Biochemist: The target is a septum formation-related domain-containing protein from Actinomyces, possibly just one domain of it, and the binder is an antibody Fv.

Target sequence: MLVLGAVAAGGIYLATRTPSVPATEAQADQCIDSPSNEKPVVVDCDSEDAVYRVVANLWSEGMTDCVDAPGTEAVFEKLCLIPKDNDPEQALSTVEEGGCLTIDDIEAESPDATKSDCVPGAYPVQAVLHHIDQFSLATAGITTEHPCAEAGVESGSSFAWSFNHYTMFGISQTDYDFVFCLGEPQD

Starting design: VH: QVQLVQSGAEVKKPGASVKVSCKASGYTFLLAIINWVRQAPGQGLEWMGWIIPYFGDTNYAQKVQGRVTMTADTSTSTAYMDLRSLRSDDTAVYYCARARAQLPYTMMNVWGQGTTVTVSS VL: DIVMTQTPLSLSVTPGQPASISCKSSQSVKKSENINLLYWYLQKPGQPPQLLIHKARKRHSGVPDRFSGSGSGTDFTLKISRVEAEDVGIYYCMQGLQEPFTFGQGTKVEIK

Modelled complex:
């Protein structure tokens, strides 16, 4: 309620803010600010505040899982996201059986992989598995059959990768989102 | 830096027990397997068993079955090997070694410095 | 148990000359067509073992390219193309296919 004396009216309703659209309502191709913010919102993709572009909104698109939204690199609530400046066609989530990965040192404690053409030295992808328990994978071949073998693929190595999860609802905290079953590097 | 640091040398009498510790650093303790391997003086390497810290599962070589207990303390990233009813032929250097299960193989790629256990009367 | 047999048990090498060590298993250590669970370790004097070769043929990170492994099934070979003073020690093969994991007897490599 504005109190008006003998002076012109001013008021809280004149200072109304345009309501921010919650990030959880974002649709494909829109951008959001940081999911780490207390209340992430939709922002203009040209804004300096834009951090992620929406690949898919699972709710709006009748999907249950961001592994089915190629181009995804991060997950917030029902949003499958990619950093706004990253190329979705180069995301590891787009790699399929018959594709290839470049891996500099597969024996490293935390190896890095990039999507690549199937050139000499690249690792051929023989299968792509989803939602594999990381501790079961770490002991595979010792106490349990390896998940790649259970899928009928005799692979020489594997590479595990996960989205950057800002929320874990419906996702096991101990799962890798992807396991790529790899053949030997091509000559 | 991935590292395994073992407890110091022990001198024991026959019939006693020894508990060797192996403290891990530089990796996620729960994502790997700890093997124990011993080497008697002037002799080769003998695998004793492994422990999977995450599950607490163990498997022991037949020769030490019934006398060994392998455990892990996940809060301190430390594995233990307790060998009971010691005999003079248990005199050896005892190693812990981390094995990572990479598809489709296991390899012991990081070793502790060794713990000398001497069993004498 | 899979018995691992190394030959020779001792090898005296002139610096710069090649060395070759044989490892034979009592059963195949082949996991699949191209994968053999056979490992080579070097134990330098006063040190713990260190991994040289895994999957019979793959050099571990940081291992010089003068070390090479070959073989399949039951017959394996470690070669050192030019032995250096730092290569002195005892070489062990090990199978990781079947528990108990077993080592060869060791091959002591010395410089003449």
């Amino acid at each position: 309620m504005l109190v008006l004396g003998a002076v012109a009216a001013g008021g809280i309703y004149l200072a109304t803010r345009t309501p921010s659209v919650p990030a959880t309502e974002a649709q494909a191709d829109q951008c959001i600010d940081s999911p780490s913010n207390e209340k992430p919102v939709v922002v203009d993709c040209d804004s300096e505040d834009a951090v992620y572009r929406v690949v898919a909104n699972l709710w709006s698109e009748g999907m249950t899982d961001c592994v089915d939204a190629p181009g995804t690199e991060a997950v917030f609530e029902k949003l499958c996201l990619i950093p706004k400046d990253n190329d979705p066609e180069q995301a590891l989530s787009t790699v399929e059986e018959g594709g290839c990965l470049t891996i500099d040192d597969i024996e490293a404690e935390s190896p890095d992989a990039t999507k690549s053409d199937c050139v000499p030295g690249a690792y051929p992808v023989q299968a792509v598995l989803h939602h594999i328990d990381q501790f079961s994978l770490a002991t595979a071949g010792i106490t349990t059959e390896h998940p790649c073998a259970e899928a009928g693929v005799e692979s020489g190595s594997s590479f595990a990768w996960s989205f950057n999860h800002y929320t874990m609802f419906g996702i096991s905290q101990t799962d890798y989102d992807f396991v790529f079953c790899l053949g030997e590097p091509q000559d | 830096q991935v590292q395994l640091v073992q407890s110091g040398a022990e001198v024991k009498k026959p019939g006693a027990s020894v508990k060797v510790s192996c403290k891990a650093s530089g990796y996620t303790f729960l994502l790997a397997i700890i093997n124990w391997v011993r080497q008697a003086p002037g002799q080769g390497l003998e695998w004793m068993g492994w422990i999977i810290p995450y599950f607490g599962d163990t498997n022991y070589a037949q020769k030490v079955q019934g006398r060994v207990t392998m455990t892990a303390d996940t809060s301190t990233s430390t594995a233990y090997m307790d060998l009971r009813s010691l005999r003079s032929d248990d005199t050896a250097v005892y190693y812990c070694a981390r094995a990572r299960a990479q598809l489709p193989y296991t390899m012991m790629n990081v070793w502790g410095q060794g713990t000398t256990v001497t069993v004498s009367s | 148990d899979i018995v691992m047999t190394q030959t020779p048990l001792s090898l005296s090498v002139t610096p710069g000359q090649p060395a070759s060590i044989s490892c034979k298993s009592s059963q195949s250590v082949k996991k699949s067509e191209n994968i053999n669970l056979l490992y080579w370790y070097l134990q330098k004097p006063g040190q713990p073992p260190q991994l040289l070769i895994h999957k019979a043929r793959k050099r571990h990170s940081g291992v010089p390219d003068r070390f090479s492994g070959s073989g399949s099934g039951t017959d394996f070979t470690l070669k050192i193309s030019r032995v250096e003073a730092e290569d002195v020690g005892i070489y062990y093969c090990m199978q990781g296919l079947q528990e108990p994991f077993t080592f060869g007897q060791g091959t002591k490599v010395e410089i003449k």

How does the antibody sit?

Structural biologist: It covers two chemically different patches. These structures and outcomes are all computed, with no binding measurements behind them. Numbering runs sequentially along each chain; I mark antibody residues VH or VL, and the rest are the target's.

VH Leu30, Leu31, Ile33, Trp50, Ile52, Tyr54, Phe55 and Ala101 lie against a largely nonpolar helix and loop, from target Gln134 to Ile142. An acidic target loop supplies the polar patch: Glu109 forms salt bridges with VH Arg98 and Arg100, while Glu107 hydrogen-bonds to VL His54, His60 and Ser61. Alongside, VL Lys55 and Lys58 pair with target Glu184. Each variant is built on the best design so far, the template, and compared with it.

Biochemist: What does VH Y27W do?

Structural biologist: It is predicted to destabilize the complex greatly. VH Tyr27, in CDR-H1, only grazes Glu109, and the tryptophan variant cannot be placed reliably. The larger ring may not fit the loop, but that faint contact doesn't explain the loss.

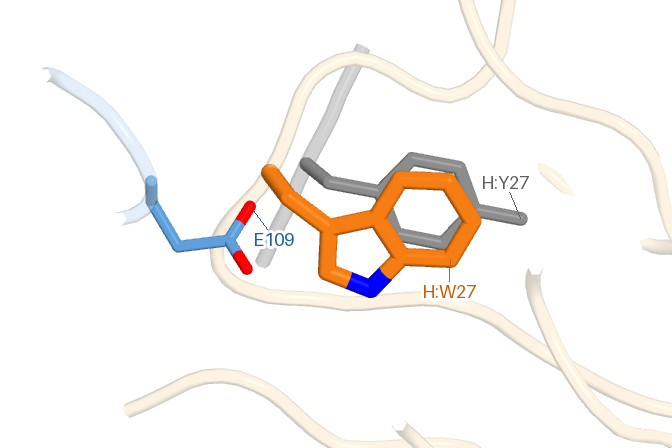
VH Y27W near target Glu109, with the old side chain gray, the new one orange and target residues blue. These views use one predicted model apiece and draw its polar contacts as dashes; some don't hold up in repeat predictions, and the text doesn't count them.

Biochemist: And VH L30D/R98Y?

Structural biologist: The modelled interface deteriorates sharply. In the template, VH Leu30 rests against Phe135, and VH Arg98 in CDR-H3 pairs with Glu109. The variant's pose is uncertain. Putting a charge beside an aromatic ring and removing a salt bridge could both be costly.

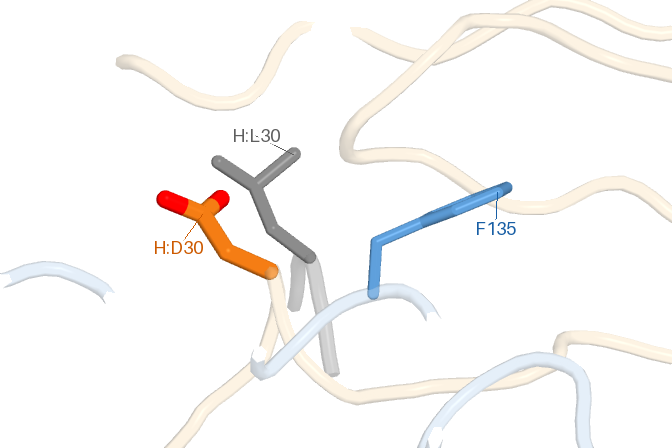
VH L30D beside target Phe135.

Biochemist: What about VH Y54A/R100G?

Structural biologist: That pair is predicted to destabilize the complex. VH Tyr54 in CDR-H2 covers Phe135, while VH Arg100 holds Glu109 and the Ala108 backbone. No dependable arrangement emerges for the variant, but stripping both side chains presumably sacrifices contacts at both patches.

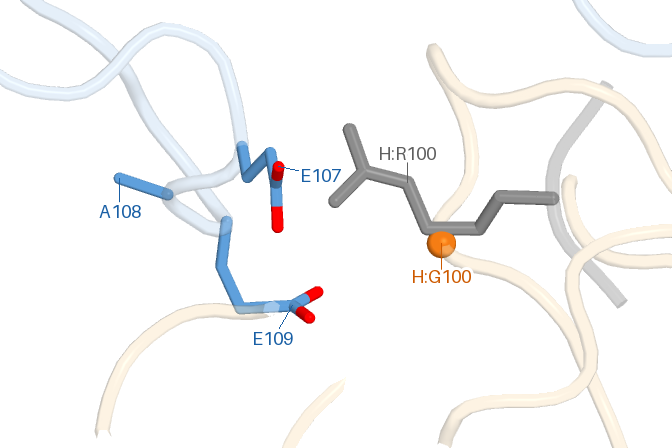
VH R100G, laid onto the template's pose, with target Glu107, Ala108 and Glu109.

Biochemist: How does VH R98Y/L103I fare?

Structural biologist: The modelled interface deteriorates severely, leaving the new contacts unclear. Tyrosine cannot reproduce the salt bridge to Glu109, and isoleucine changes the branching where VH Leu103 meets His146, Ser155 and Ser157. Both variants containing R98Y suffer badly, which suggests the arginine matters, though neither isolates it.

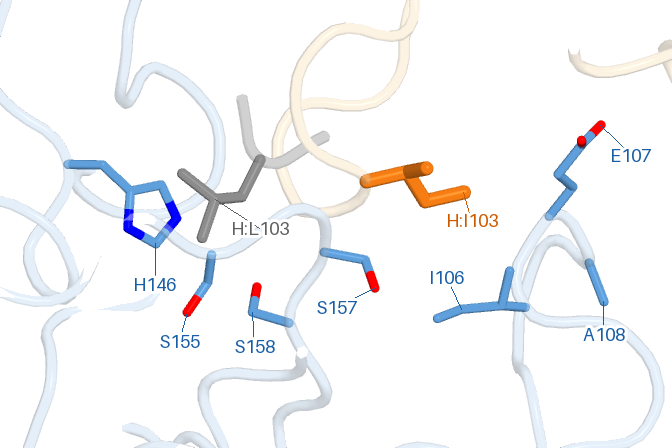
VH L103I, laid onto the template's pose, with target residues including His146, Ser155 and Ser157.

Biochemist: What happens with VL H60K?

Structural biologist: It is predicted to destabilize the complex. VL His60 in CDR-L2 hydrogen-bonds to Glu107, and the lysine variant has no trustworthy placement. Lysine might seem a natural partner for glutamate, so I infer that the ring's shape and bonding geometry count for more than charge here.

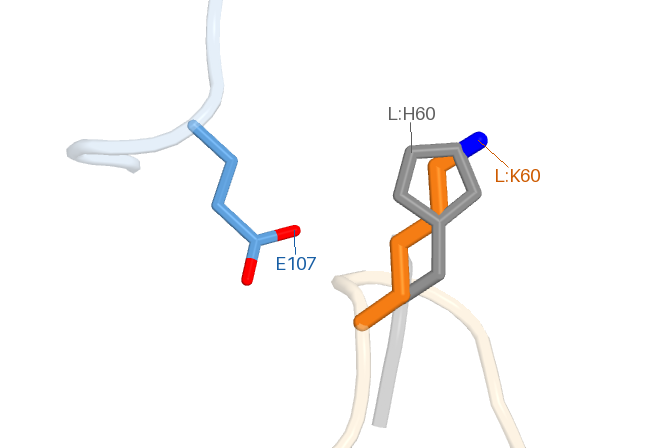
VL H60K beside target Glu107.

Biochemist: And VH F55D/A101P?

Structural biologist: The modelled interface improves, and this becomes the template. VH Phe55 leans on Thr139, which the aspartate only brushes. VH Pro101 keeps alanine's contact with Ala138 and adds Leu137. Elsewhere, VL Lys55 gains a hydrogen bond to Ser157, and VL His60 settles against Glu107. Proline may stiffen CDR-H3 in a useful shape, but the two replacements share the result.

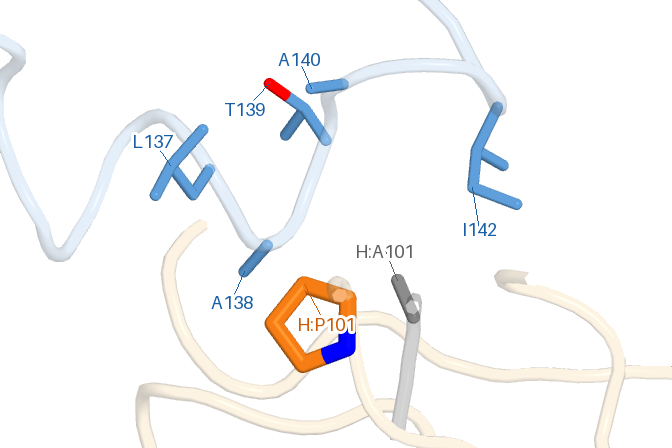
VH A101P with target residues including Leu137, Ala138 and Ile142.

Biochemist: What does VH R100Y change?

Structural biologist: Predicted stability is about the same, so the template stays. VH Arg100 here bonds to the backbones of Glu107 and Ala108; tyrosine keeps the Ala108 bond and lies against Glu109. New packing elsewhere, including VH Trp50 on Thr143, may offset VL Lys55 losing Ser157 and Glu184.

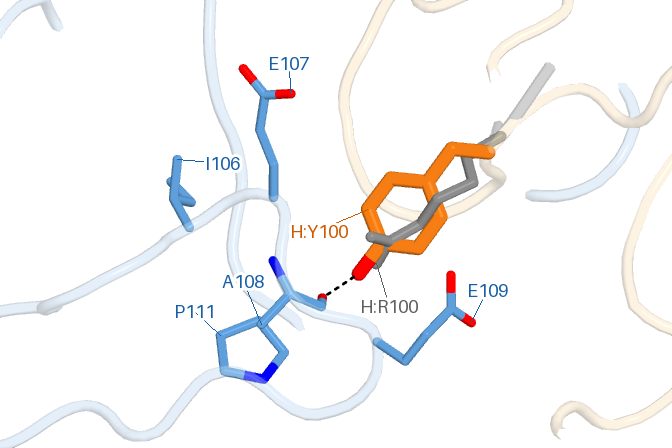
VH R100Y with target residues including Glu107, Ala108 and Glu109.

Biochemist: How about VH D55L with VL S32T?

Structural biologist: Together they are predicted to destabilize the complex strongly. VH position 55 still just skims Thr139, and VL position 32, in CDR-L1, still contacts Glu154. VH Tyr105 loses its packing with Gly141 and VL Lys55 its bond to Ser157, but the local contacts don't explain so large a drop.

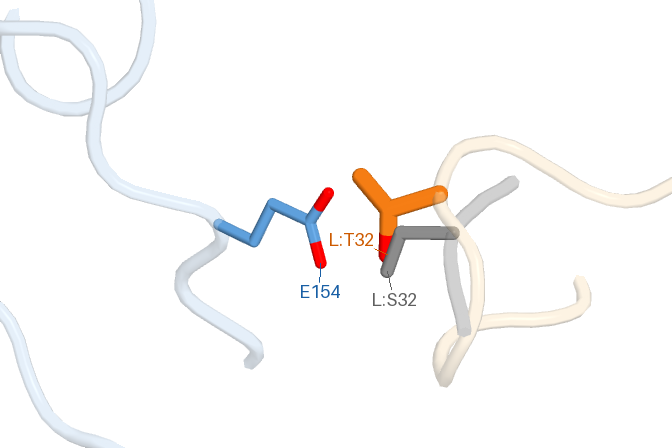
VL S32T beside target Glu154.

Biochemist: And VH D57N with VL K55N?

Structural biologist: The modelled interface deteriorates. VL Lys55 bonds to Ser157 and the Gly156 backbone and forms a salt bridge with Glu184; the shorter, neutral asparagine scarcely reaches Glu184. VH position 57 gives up only a marginal touch on Thr143, and VH Pro101 comes away from the helix. Losing the lysine looks the likelier cause.

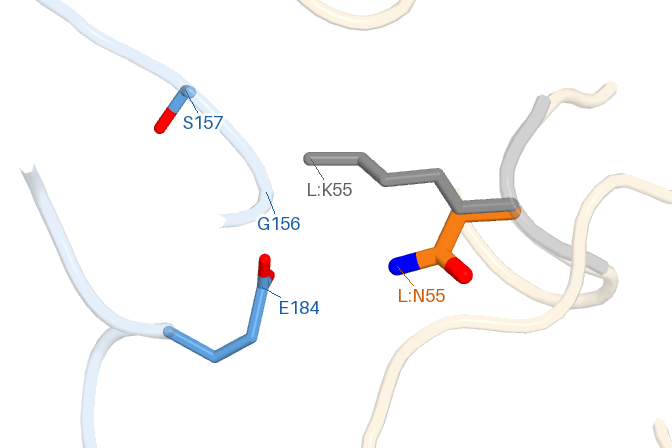
VL K55N with target Gly156, Ser157 and Glu184.

Biochemist: What about VL H54N?

Structural biologist: It is predicted to stabilize the complex and is carried forward. At this framework position, both histidine and asparagine lie against Glu107 and hydrogen-bond to it. VL Lys58 now touches Glu107 and VH Trp50 reaches Thr143, while VL Ser61 loses its backbone bond to Glu107. Perhaps the smaller amide keeps the interaction while giving its neighbours room.

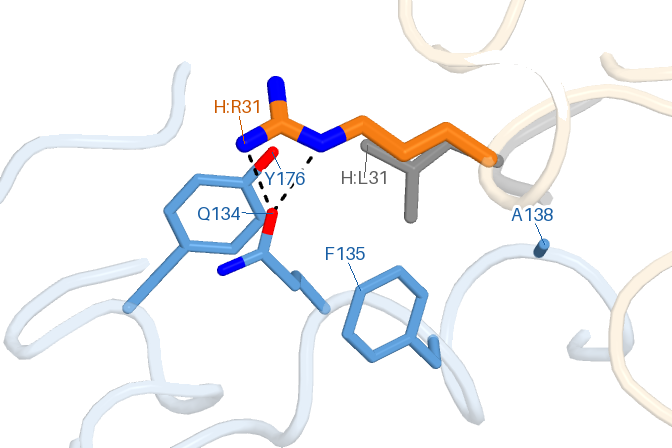
VH L31R with target Gln134, Phe135, Ala138 and Tyr176.

Biochemist: Going back to the template just before VL H54N, what does VH L31R with VL S32N do?

Structural biologist: The modelled interface deteriorates badly, and no convincing pose is found. VH Leu31 nestles against Gln134 and Phe135, where a long, charged arginine may fit poorly. VL Ser32, against Glu154, is enlarged too, so either could be responsible. Neither is kept, and the design carrying VL H54N is the template from here.

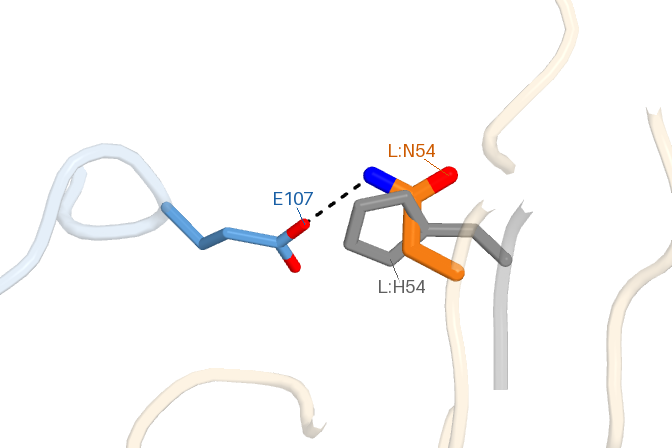
VL H54N beside target Glu107.

Biochemist: How does VH Y105L with VL K58R compare?

Structural biologist: The modelled interface is about as good as before, and neither is kept. Leucine still touches Gly141 but lacks VH Tyr105's bond to that backbone and its contact with Ile142. VL Arg58 goes beyond lysine's touch on Glu107, forming salt bridges with Glu107 and Glu184 and a bond to Ser157. VH Gln102 gains contacts as VH Leu103 loses them, so the changes may cancel.

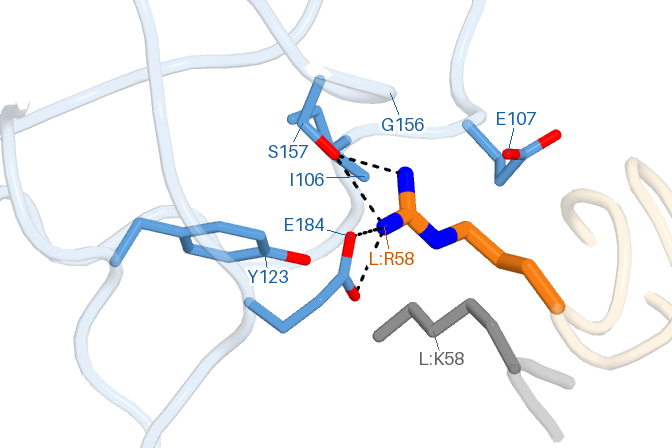
VL K58R with target residues including Glu107, Ser157 and Glu184.

Biochemist: And VH M107R with VL I35T?

Structural biologist: Predicted stability is essentially unchanged, and the template stands. VH Met107 hardly meets Glu107, whereas arginine bonds to the Gly141 backbone and contacts Ile142. However, VH Tyr105 loses its own bond to Gly141, and the smaller VL Thr35 retreats from Ser155 and Gly156. It looks like an even trade.

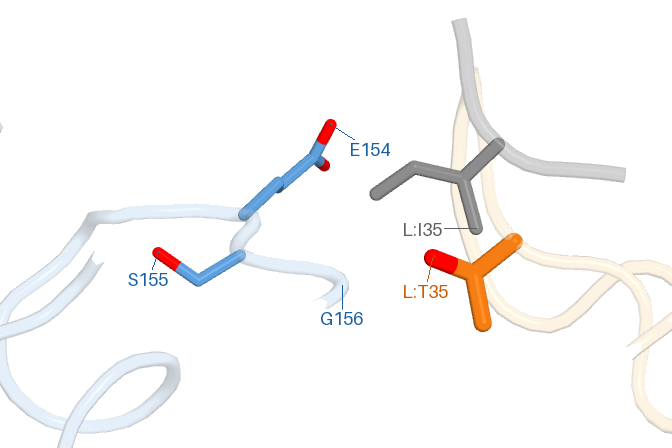
VL I35T with target Glu154, Ser155 and Gly156.

Biochemist: What comes of VH P101M with VL S61G?

Structural biologist: They are predicted to destabilize the complex severely. In this template, VH Pro101 lightly touches Leu137, while VL Ser61 bonds to Asp105 and rests on Glu107. The variant's geometry is unresolved. Both replacements free the backbone, and glycine also removes a hydroxyl, so looser loops and a missing bond are plausible causes.

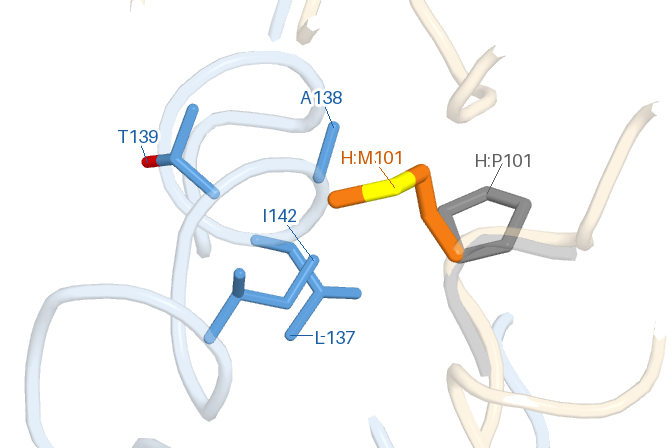
VH P101M with target Leu137, Ala138, Thr139 and Ile142.

Biochemist: What does VH D57N do alone?

Structural biologist: The modelled interface holds steady, so the template keeps aspartate. Either side chain only grazes Thr143, though VH Trp50 loses its contact there. This supports blaming VL K55N for the earlier pair's decline, with the caveat that the template has since changed.

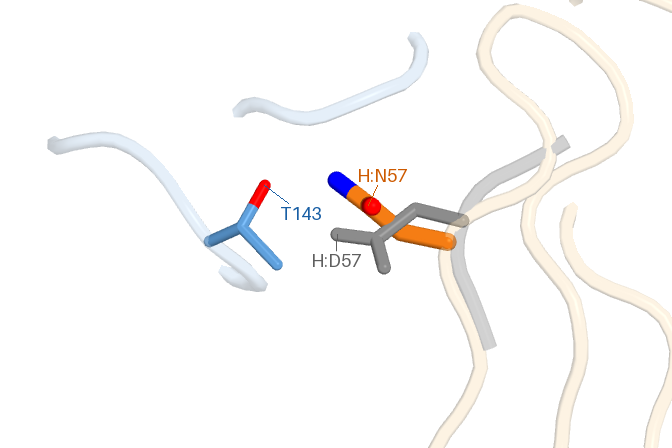
VH D57N beside target Thr143.

Biochemist: And VH P104G with VL K58N?

Structural biologist: The modelled interface improves, and both enter the template. VL Asn58 swaps lysine's contact with Glu107 for a hydrogen bond to Glu184. VH position 104 remains at the fringe of Gly156, but its loop shifts: VH Arg100 regains the Glu109 salt bridge, VH Gln102 bonds backbone to backbone with Ser158, and VH Leu103 exchanges His146 for Ile106. Glycine may permit that adjustment, although its effect isn't isolated.

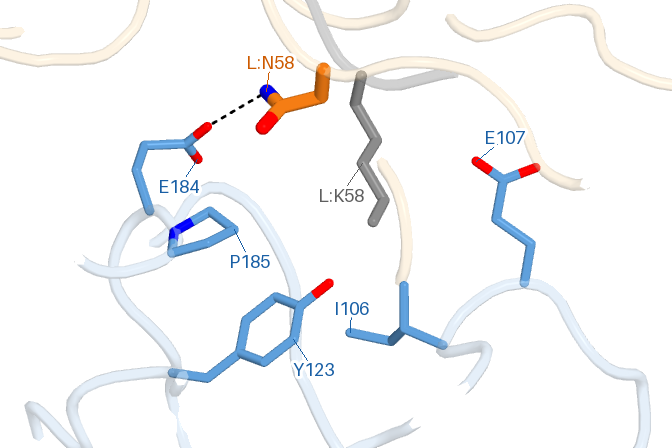
VL K58N with target residues including Glu107 and Glu184.

Biochemist: What about VH L31Y?

Structural biologist: It is predicted to destabilize the complex greatly. VH Leu31 fits against Gln134 and Phe135, while tyrosine makes only glancing contact with Gln134 and Ala138. VH Tyr54 loses Ala138, and VH Arg100 loses its Glu109 salt bridge. The ring is probably too bulky to seat against this helix.

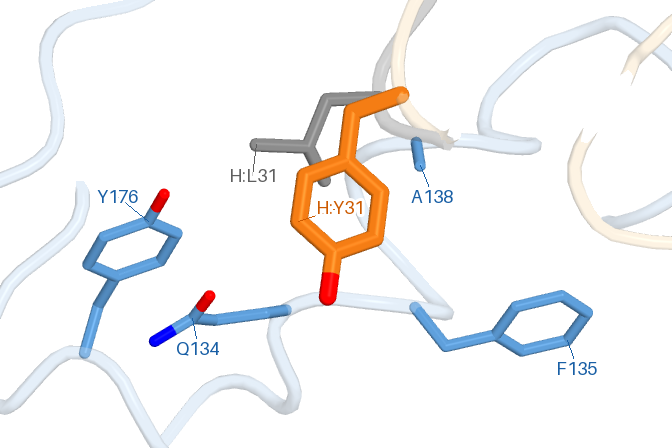
VH L31Y with target Gln134, Phe135, Ala138 and Tyr176.

Biochemist: Which design comes out best overall?

Structural biologist: The one with VH F55D/A101P/P104G and VL H54N/K58N. Its interface is modelled with confidence, and the complex is predicted to be far more stable than the starting one.

Final design: VH: QVQLVQSGAEVKKPGASVKVSCKASGYTFLLAIINWVRQAPGQGLEWMGWIIPYDGDTNYAQKVQGRVTMTADTSTSTAYMDLRSLRSDDTAVYYCARARPQLGYTMMNVWGQGTTVTVSS VL: DIVMTQTPLSLSVTPGQPASISCKSSQSVKKSENINLLYWYLQKPGQPPQLLINKARNRHSGVPDRFSGSGSGTDFTLKISRVEAEDVGIYYCMQGLQEPFTFGQGTKVEIK

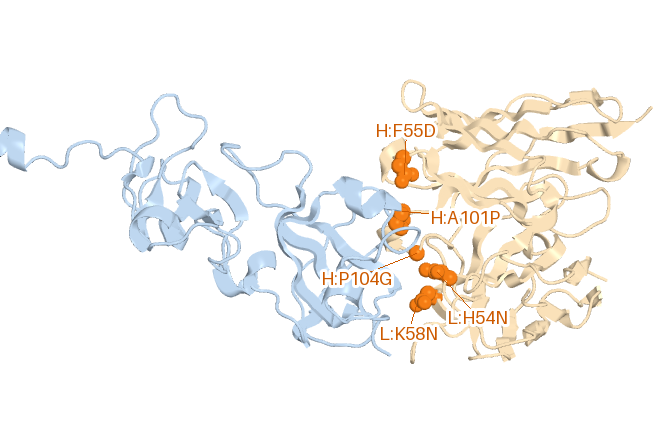
The whole final complex, with the target pale blue, the binder pale orange and side chains that differ from the start as orange spheres.

Biochemist: So what does this target want from a binder?

Structural biologist: The predictions favor nonpolar cover over target Phe135 to Ile142, from VH Leu30, Ile33, Trp50, Ile52, Tyr54 and Tyr105, with the clearest evidence for leucine at VH 31. In CDR-H3 they favor proline at VH 101 and glycine at VH 104, though each arrives with a partner replacement.

The acidic surface calls for well-placed donors: VH Arg98 and Arg100 for Glu109, with tyrosine tolerated at VH 100; VL Asn54 and His60 for Glu107; VL Ser61 for Asp105; and VL Lys55 and Asn58 for Glu184. Extra positive charge is not reliably rewarded.

The predictions argue against tryptophan at VH 27, tyrosine at VH 31 and lysine at VL 60. With less certainty, because those replacements come in pairs, they also discourage enlarging VL Ser32, putting charges against Phe135, or giving up VH Arg98 or VL Lys55.